# Antibody recognition of a Microviridae nonstructural protein

The target was a nonstructural protein from Microviridae sp.: MEKINVYTVQDLKAQQWLEPMCMTEFQVDEWLFSAVNDLKTDWNKYSSDFVLFEMGSFDPISGELLLTTKKALRSLSSYKKQEA

The starting antibody Fv, numbered sequentially along each chain, was: VH: EVKLHQSGAELVNPGASVKISCKAPGYMINNPFFEWVKQRPGHGLEWIGEINTVLQLINYNEKFKDKATFTADTSSNTAYMQLSSLTSDDSAVYYCAKNLPRYWGQGTTVTVSS VL: DIELTQSPSSMYASLGERVTITCKASQDILDMINWFQQKPGKSPKTLIYHADELADGVPSRFSGSGSGQDYSLIISSLEFEDMGIYYCLQLFMVPFTFGGGTKLELK

Co-folded model of the target and the binder:
């Protein structure tokens, strides 16, 4: 079973956080690739204003949620296709 | 110790192209990004770009957009960088690395003859 | 592009001395900075990731600190094997950029 992490996204301009989500690393990459390249979203237009953070882990067998200090992982701009 | 394996040194003529490979072990626990880095004496280290081999997502440094082309073979867990229209300024050691790099390749020396 | 100003560009230090190398970013990079050591003829070796997390197998005399725009690599007690060139790298925003390097030599 793949490790499940707890992720959030910070809006750097608004200084606000998205509701946390439990995802694998693969799921979060696919989600952000799809979301950032959706031309209808602010994440597409302003991708450099948003940052992916990891804030914990979730064990789907025990149901245990462990929170950690938030760590910035990647600007959402890095998921944007350069020729989109 | 897990290491990335790069293809061997290249001696090439000006105007030619070269393709460098970087193979990772099949069991990488890090995300699928491969980073490419250039090092020339006196110029430090420069990030060329990265490729996400699962998504086929590519980020080039604008400085290298017309010089470097990234591809990957997911089945062999191998990333490639092709350098085109080589000049003496392209003579350098080229490294691949895994994202947030914990792991580096051994480097590939490219020498462009005059 | 985000500039990393690394200081000093070179230094001499004695065995057992505390060494501090600094890296200043042109904007807040949210601790998205790594530190590397490179010995002559060798690949870079990651020492610190995410500003202060010691990489596996790296001696505990190495540490990282800082936040915002100002970051440091610290060697608490210099050893002979620590000679080489040290680099910082920001991973906040593409294009990723390196500091200019710090050459560390024994006095």
């Amino acid at each position: 079973m793949e490790k499940i992490n707890v992720y959030t996204v910070q809006d750097l301009k608004a200084q606000q956080w998205l509701e946390p989500m439990c995802m694998t690393e693969f799921q979060v990459d696919e989600w952000l690739f799809s979301a950032v390249n959706d031309l209808k979203t602010d994440w597409n237009k302003y991708s450099s204003d948003f940052v992916l953070f990891e804030m914990g882990s979730f064990d789907p067998i025990s149901g245990e949620l462990l929170l950690t200090t938030k760590k910035a992982l990647r600007s959402l701009s890095s998921y944007k296709k350069q020729e989109a | 110790e897990v290491k990335l394996h790069q293809s061997g040194a290249e001696l090439v003529n000006p105007g030619a192209s070269v393709k460098i490979s970087c193979k990772a072990p099949g069991y990488m626990i890090n995300n699928p990004f491969f980073e490419w880095v250039k090092q020339r004496p006196g110029h430090g280290l420069e990030w060329i770009g990265e490729i996400n081999t699962v998504l086929q997502l590519i980020n080039y440094n604008e400085k290298f957009k017309d010089k470097a082309t990234f591809t990957a073979d997911t089945s062999s867990n191998t990333a490639y960088m092709q350098l085109s229209s080589l000049t003496s300024d392209d003579s350098a050691v080229y490294y691949c690395a895994k994202n947030l790099p914990r792991y580096w390749g051994q480097g590939t020396t490219v020498t462009v003859s005059s | 592009d985000i500039e990393l100003t690394q200081s000093p560009s070179s230094m001499y230090a004695s065995l057992g001395e505390r060494v501090t190398i600094t890296c200043k970013a042109s904007q807040d990079i949210l601790d998205m900075i790594n530190w590397f050591q490179q010995k002559p003829g060798k690949s870079p070796k990651t020492l610190i990731y995410h500003a202060d997390e010691l990489a596996d197998g790296v001696p505990s005399r190495f540490s990282g600190s800082g936040s915002g725009q100002d970051y440091s690599l610290i060697i608490s007690s210099l050893e002979f094997e620590d000679m080489g060139i040290y680099y910082c790298l920001q991973l906040f925003m593409v294009p990723f950029t390196f500091g200019g390097g710090t050459k560390l030599e024994l006095k």

All structures and binding effects described here were computed predictions, not experimental measurements.

## Trial 1

Heavy N31M with light H50V scored far below the starting design. Heavy N31 had only grazed target E25, but light H50 had rested against target K71 and hydrogen-bonded to the A72 backbone. Valine's side chain cannot make that bond, a possible cost, although the mutant could not be placed reliably enough to tell.

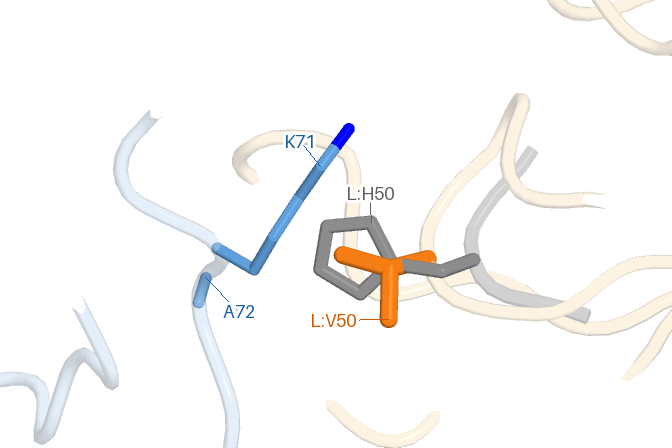
Light H50V beside target K71 and A72, with the old side chain gray, the new one orange and target residues blue. The close-ups each come from a single predicted structure, whose polar contacts are dashed; the text goes by what most predictions agree on, which may be fewer bonds.

## Trial 2

Heavy N52V with heavy N99Q was expected to reduce affinity. Valine gave up a marginal contact with target D29, and light F92 lost target L12. Neither residue at heavy 99 engaged the target steadily. A polar group may suit the neighborhood of D29 better.

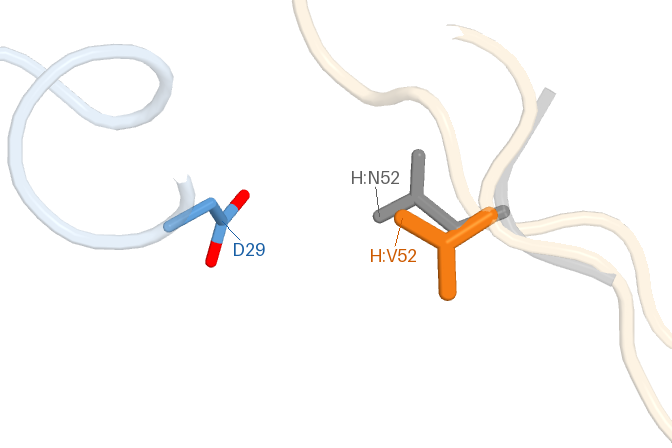
Heavy N52V near target D29.

## Trial 3

Heavy F33G and heavy I58L together scored far below the running best. No dependable complex emerged. Heavy I58 had merely brushed target Q82, whereas heavy F33 had lain against target R74, so removing the ring was the likelier cause.

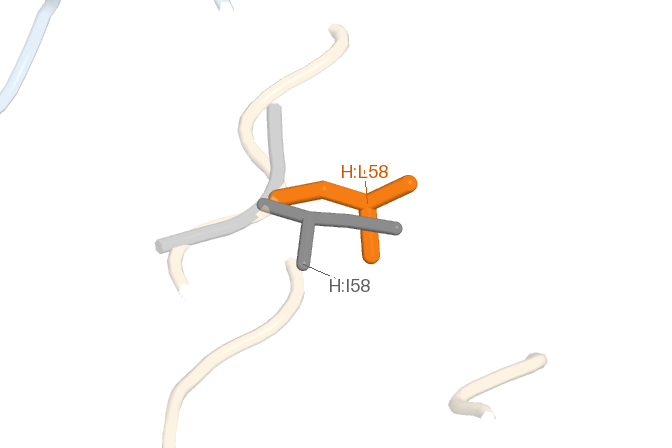
Heavy I58L, with no target residue close enough to show.

## Trial 4

Heavy N99F with light E53R was expected to reduce affinity sharply. Light E53 had formed a salt bridge with target K71, and arginine would bring like charges together. With the binding geometry uncertain, harm from the bulky heavy F99 could not be excluded.

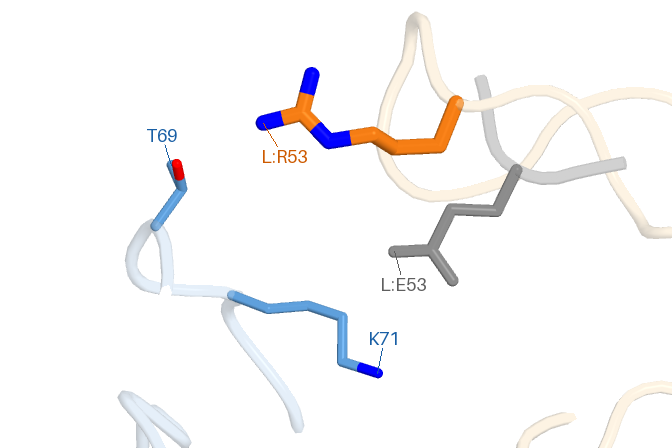
Light E53R with target T69 and K71.

## Trial 5

Heavy F33W with heavy N99D scored above the starting design and became the running best. Tryptophan kept the contact with target R74 and reached Y79, which heavy L55 now also met. Its broader ring plausibly offered more surface to both the arginine and the tyrosine. Heavy D99 made no lasting target contact, though an indirect contribution remained possible.

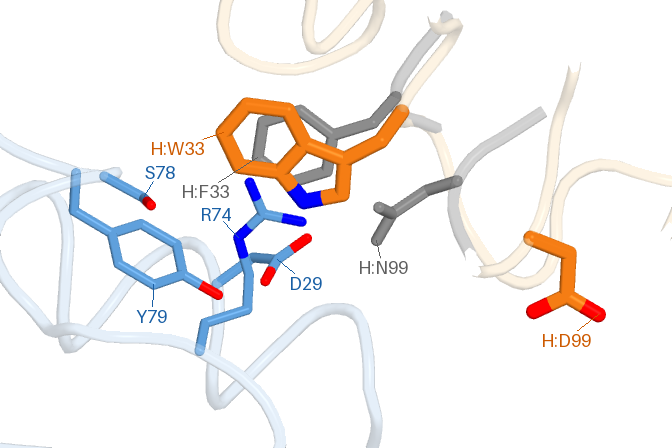
Heavy F33W and N99D with target D29, R74, S78 and Y79.

## Trial 6

The pair heavy L57M and light H50D scored far below the running best. Methionine still met target F33 and Y79, and aspartate still met K71. However, heavy L55 lost Y79 and light E53 no longer lay against K71. These shifts did not clearly explain so large a drop.

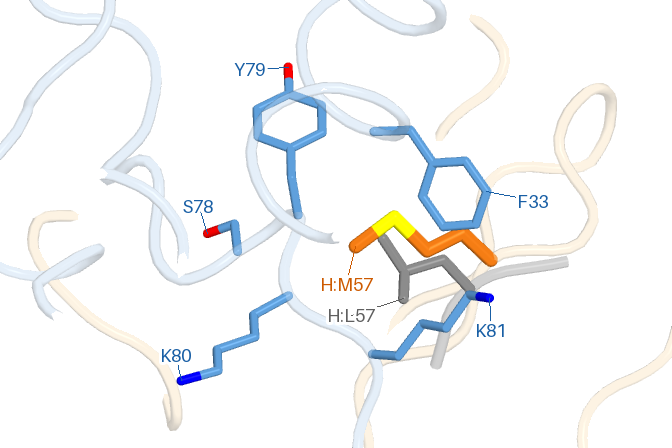
Heavy L57M with target F33, S78, Y79, K80 and K81.

## Trial 7

Heavy L55Q with light L30Y was expected to reduce affinity. Leucine at heavy 55 had spanned target D29, E30, F33 and Y79. Glutamine hydrogen-bonded to D29 and kept F33 but lost the others, and heavy V54 left target F26. Light 30 exchanged target V51 for L12. The new bond apparently did not repay the lost nonpolar contact.

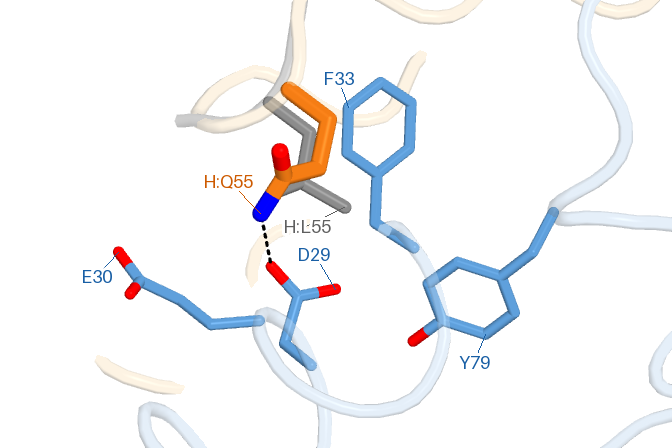
Heavy L55Q with target D29, E30, F33 and Y79.

## Trial 8

Light L91G with light F92L was expected to enhance affinity, and both mutations were kept. Light 92 moved from target L12 to V51 and formed a backbone-to-backbone hydrogen bond with S75. Light M93 also reached S75, and light H50 bonded to the A72 backbone, although light M32 lost R74. Light L91 had lacked steady contact, and glycine just skimmed target L73. Smaller side chains may have let this loop settle against the target strand.

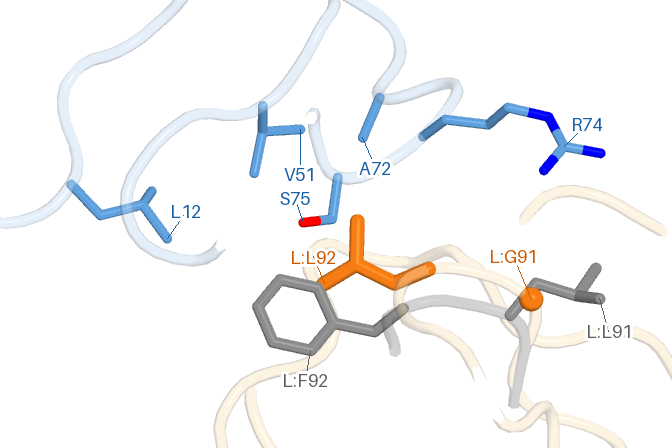
Light F92L and L91G with target L12, V51, A72, R74 and S75.

## Trial 9

Heavy N59L with light M93Y scored level with the running best and was not retained. Leucine traded a hydrogen bond to the target S78 backbone for nonpolar contact with S78 and Q82. Tyrosine met target S75 as methionine had. Both positions seemed tolerant, unless opposing effects cancelled.

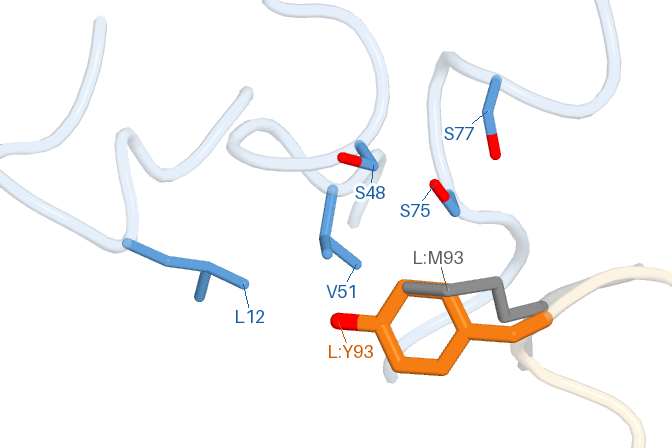
Light M93Y with target L12, S48, V51, S75 and S77.

## Trial 10

Heavy L57G with light L92T was expected to reduce affinity greatly. Glycine lost target Y79 and nearly lost F33, while threonine kept the S75 backbone bond but not V51. A salt bridge between heavy E35 and target R74 also disappeared. Neighboring heavy residues gained contact with target F33 and F26, apparently without replacing the leucines.

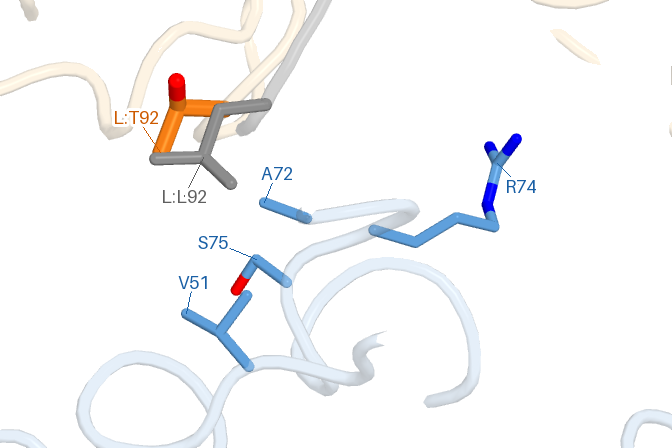
Light L92T with target V51, A72, R74 and S75.

## Trial 11

Light G91V with light F96W scored below the running best. Both positions remained only loosely in touch with target L73 and R74, respectively, while the heavy E35 salt bridge to R74 was lost. The added bulk may have disturbed the arginine's surroundings.

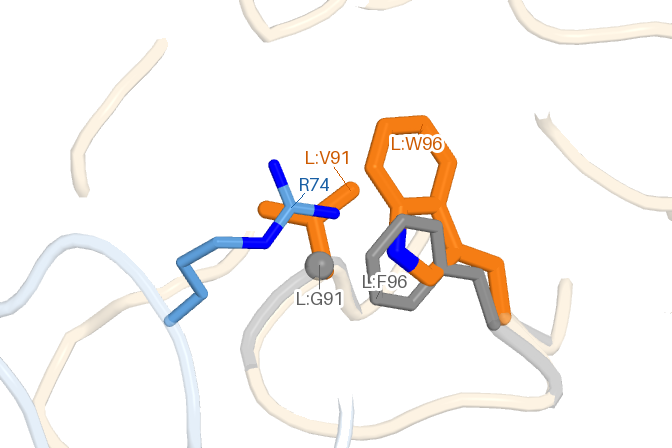
Light G91V and F96W beside target R74.

## Trial 12

Light L92Y, combined with light F96W, was expected to reduce affinity. Tyrosine lost the backbone bond to target S75 and only brushed V51, and light M93 left S75. As with the original phenylalanine, a ring at light 92 may have held the loop away. Tryptophan again barely reached target R74, and its share of the loss was unresolved.

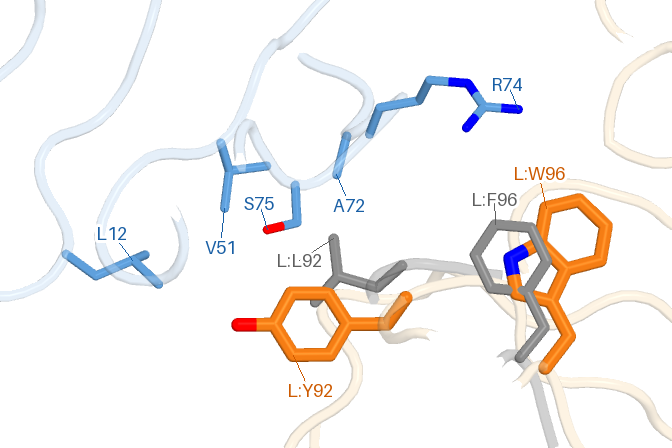
Light L92Y and F96W with target L12, V51, A72, R74 and S75.

## Trial 13

Heavy N30R with heavy I58Y left predicted affinity essentially unchanged, so the running best stood. Heavy 30 went from grazing target E2 and E25 to grazing K3 and E25, without forming a salt bridge. Heavy 58 stayed at the fringe near target Q82. Such peripheral positions probably contributed little.

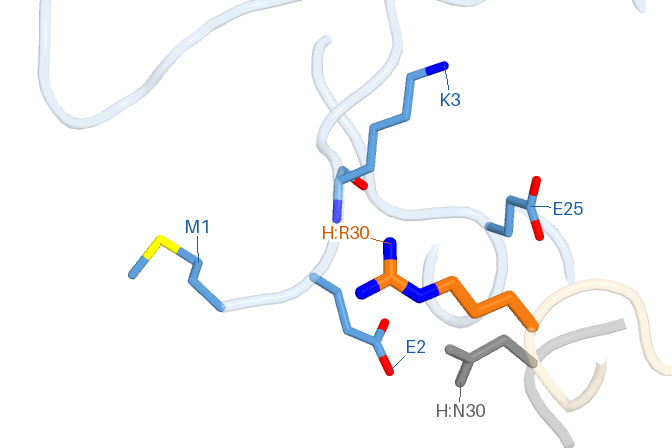
Heavy N30R with target M1, E2, K3 and E25.

## Trial 14

Heavy W33D with light G91I scored far below the running best. Aspartate lost the ring's contacts with target R74 and Y79. The salt bridges from heavy E35 and E50 to R74 vanished, as did a hydrogen bond from heavy N52 to target D29. Another acid was seemingly no substitute for an aromatic surface, although isoleucine, which only skimmed target L73, may have added crowding.

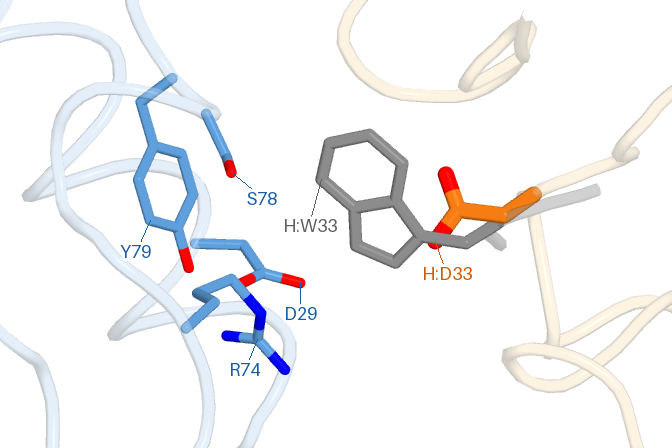
Heavy W33D with target D29, R74, S78 and Y79.

## Trial 15

Heavy L55A with light L92V was expected to reduce affinity substantially. Alanine retained only target F33, losing D29, E30 and Y79. Valine preserved the S75 backbone bond but lost target V51, as threonine had, and light H50 lost its bond to A72. Both positions appeared to need leucine's reach.

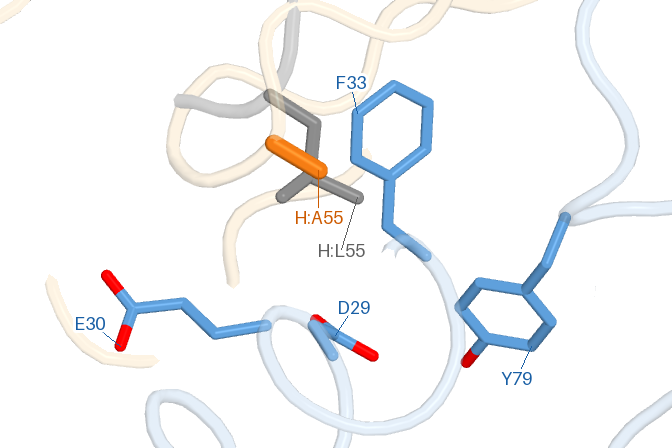
Heavy L55A with target D29, E30, F33 and Y79.

## Trial 16

Heavy V54N with light M32V scored above the running best and replaced it. Asparagine preserved the contact with target F26. The shorter light V32 kept target A72 but released L73, while light L92 and F96 closed against R74. Trimming light 32 may have made room around the arginine, but neither mutation was tested alone.

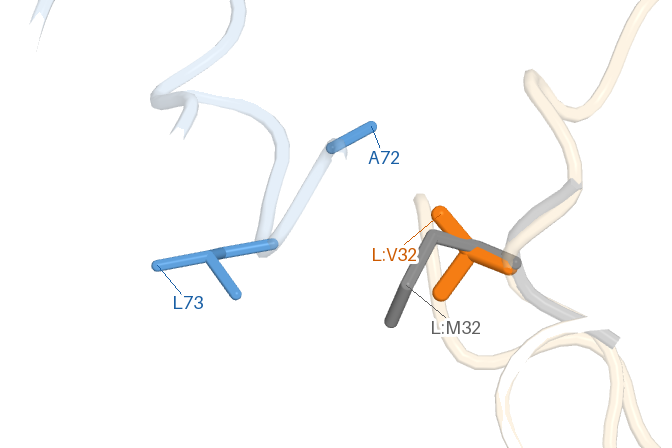
Light M32V with target A72 and L73.

## Trial 17

Heavy L57S with light V94Y was expected to reduce affinity. Serine kept target F33 but lost Y79. Tyrosine firmed up a faint contact with target S78, yet heavy E35 and light F96 lost R74, and light M93 lost S75. As with glycine, a small residue at heavy 57 probably left the aromatic patch poorly covered.

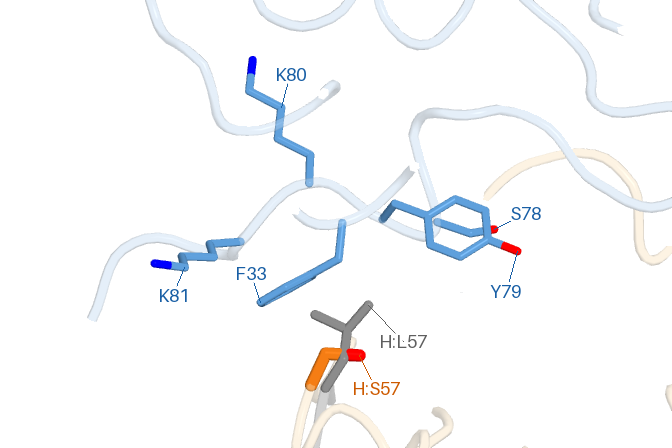
Heavy L57S with target F33, S78, Y79, K80 and K81.

## The final design

The best design overall came from trial 16 and carried heavy F33W, V54N and N99D with light M32V, L91G and F92L. It scored far above the start, with a confidently predicted interface.

Its sequence was: VH: EVKLHQSGAELVNPGASVKISCKAPGYMINNPWFEWVKQRPGHGLEWIGEINTNLQLINYNEKFKDKATFTADTSSNTAYMQLSSLTSDDSAVYYCAKDLPRYWGQGTTVTVSS VL: DIELTQSPSSMYASLGERVTITCKASQDILDVINWFQQKPGKSPKTLIYHADELADGVPSRFSGSGSGQDYSLIISSLEFEDMGIYYCLQGLMVPFTFGGGTKLELK

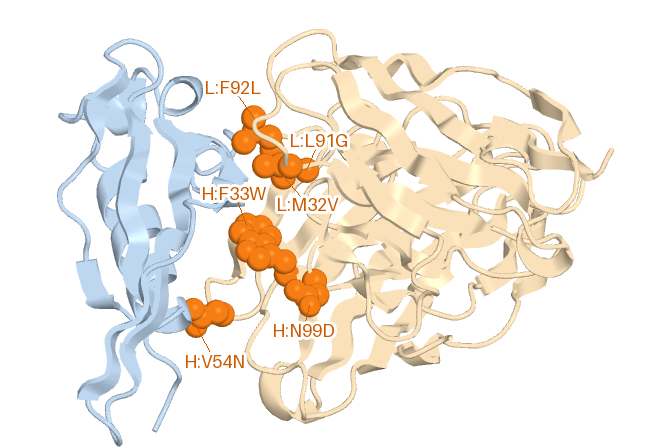
The final complex, with the target pale blue, the binder pale orange and side chains differing from the start as orange spheres.

## What the predictions favored

The predictions favored surrounding target R74 with acids at heavy 35 and 50, tryptophan at heavy 33, and nonpolar support from light L92 and F96. Target F33 and Y79 were best covered by leucines at heavy 55 and 57, with heavy N52 hydrogen-bonding to nearby D29.

Along the target strand, the favored partners were light E53 for K71, light H50 for the A72 backbone, and leucine at light 92, which reached V51 while pairing with the S75 backbone. Small residues at light 32 and 91 accompanied the gains.

Designs fared worse when they removed the ring at heavy 33, shortened the key leucines, placed a positive charge opposite target K71, or added bulk at light 91, 92 or 96. Because mutations came in pairs, these preferences remained inferences from the modelled contacts.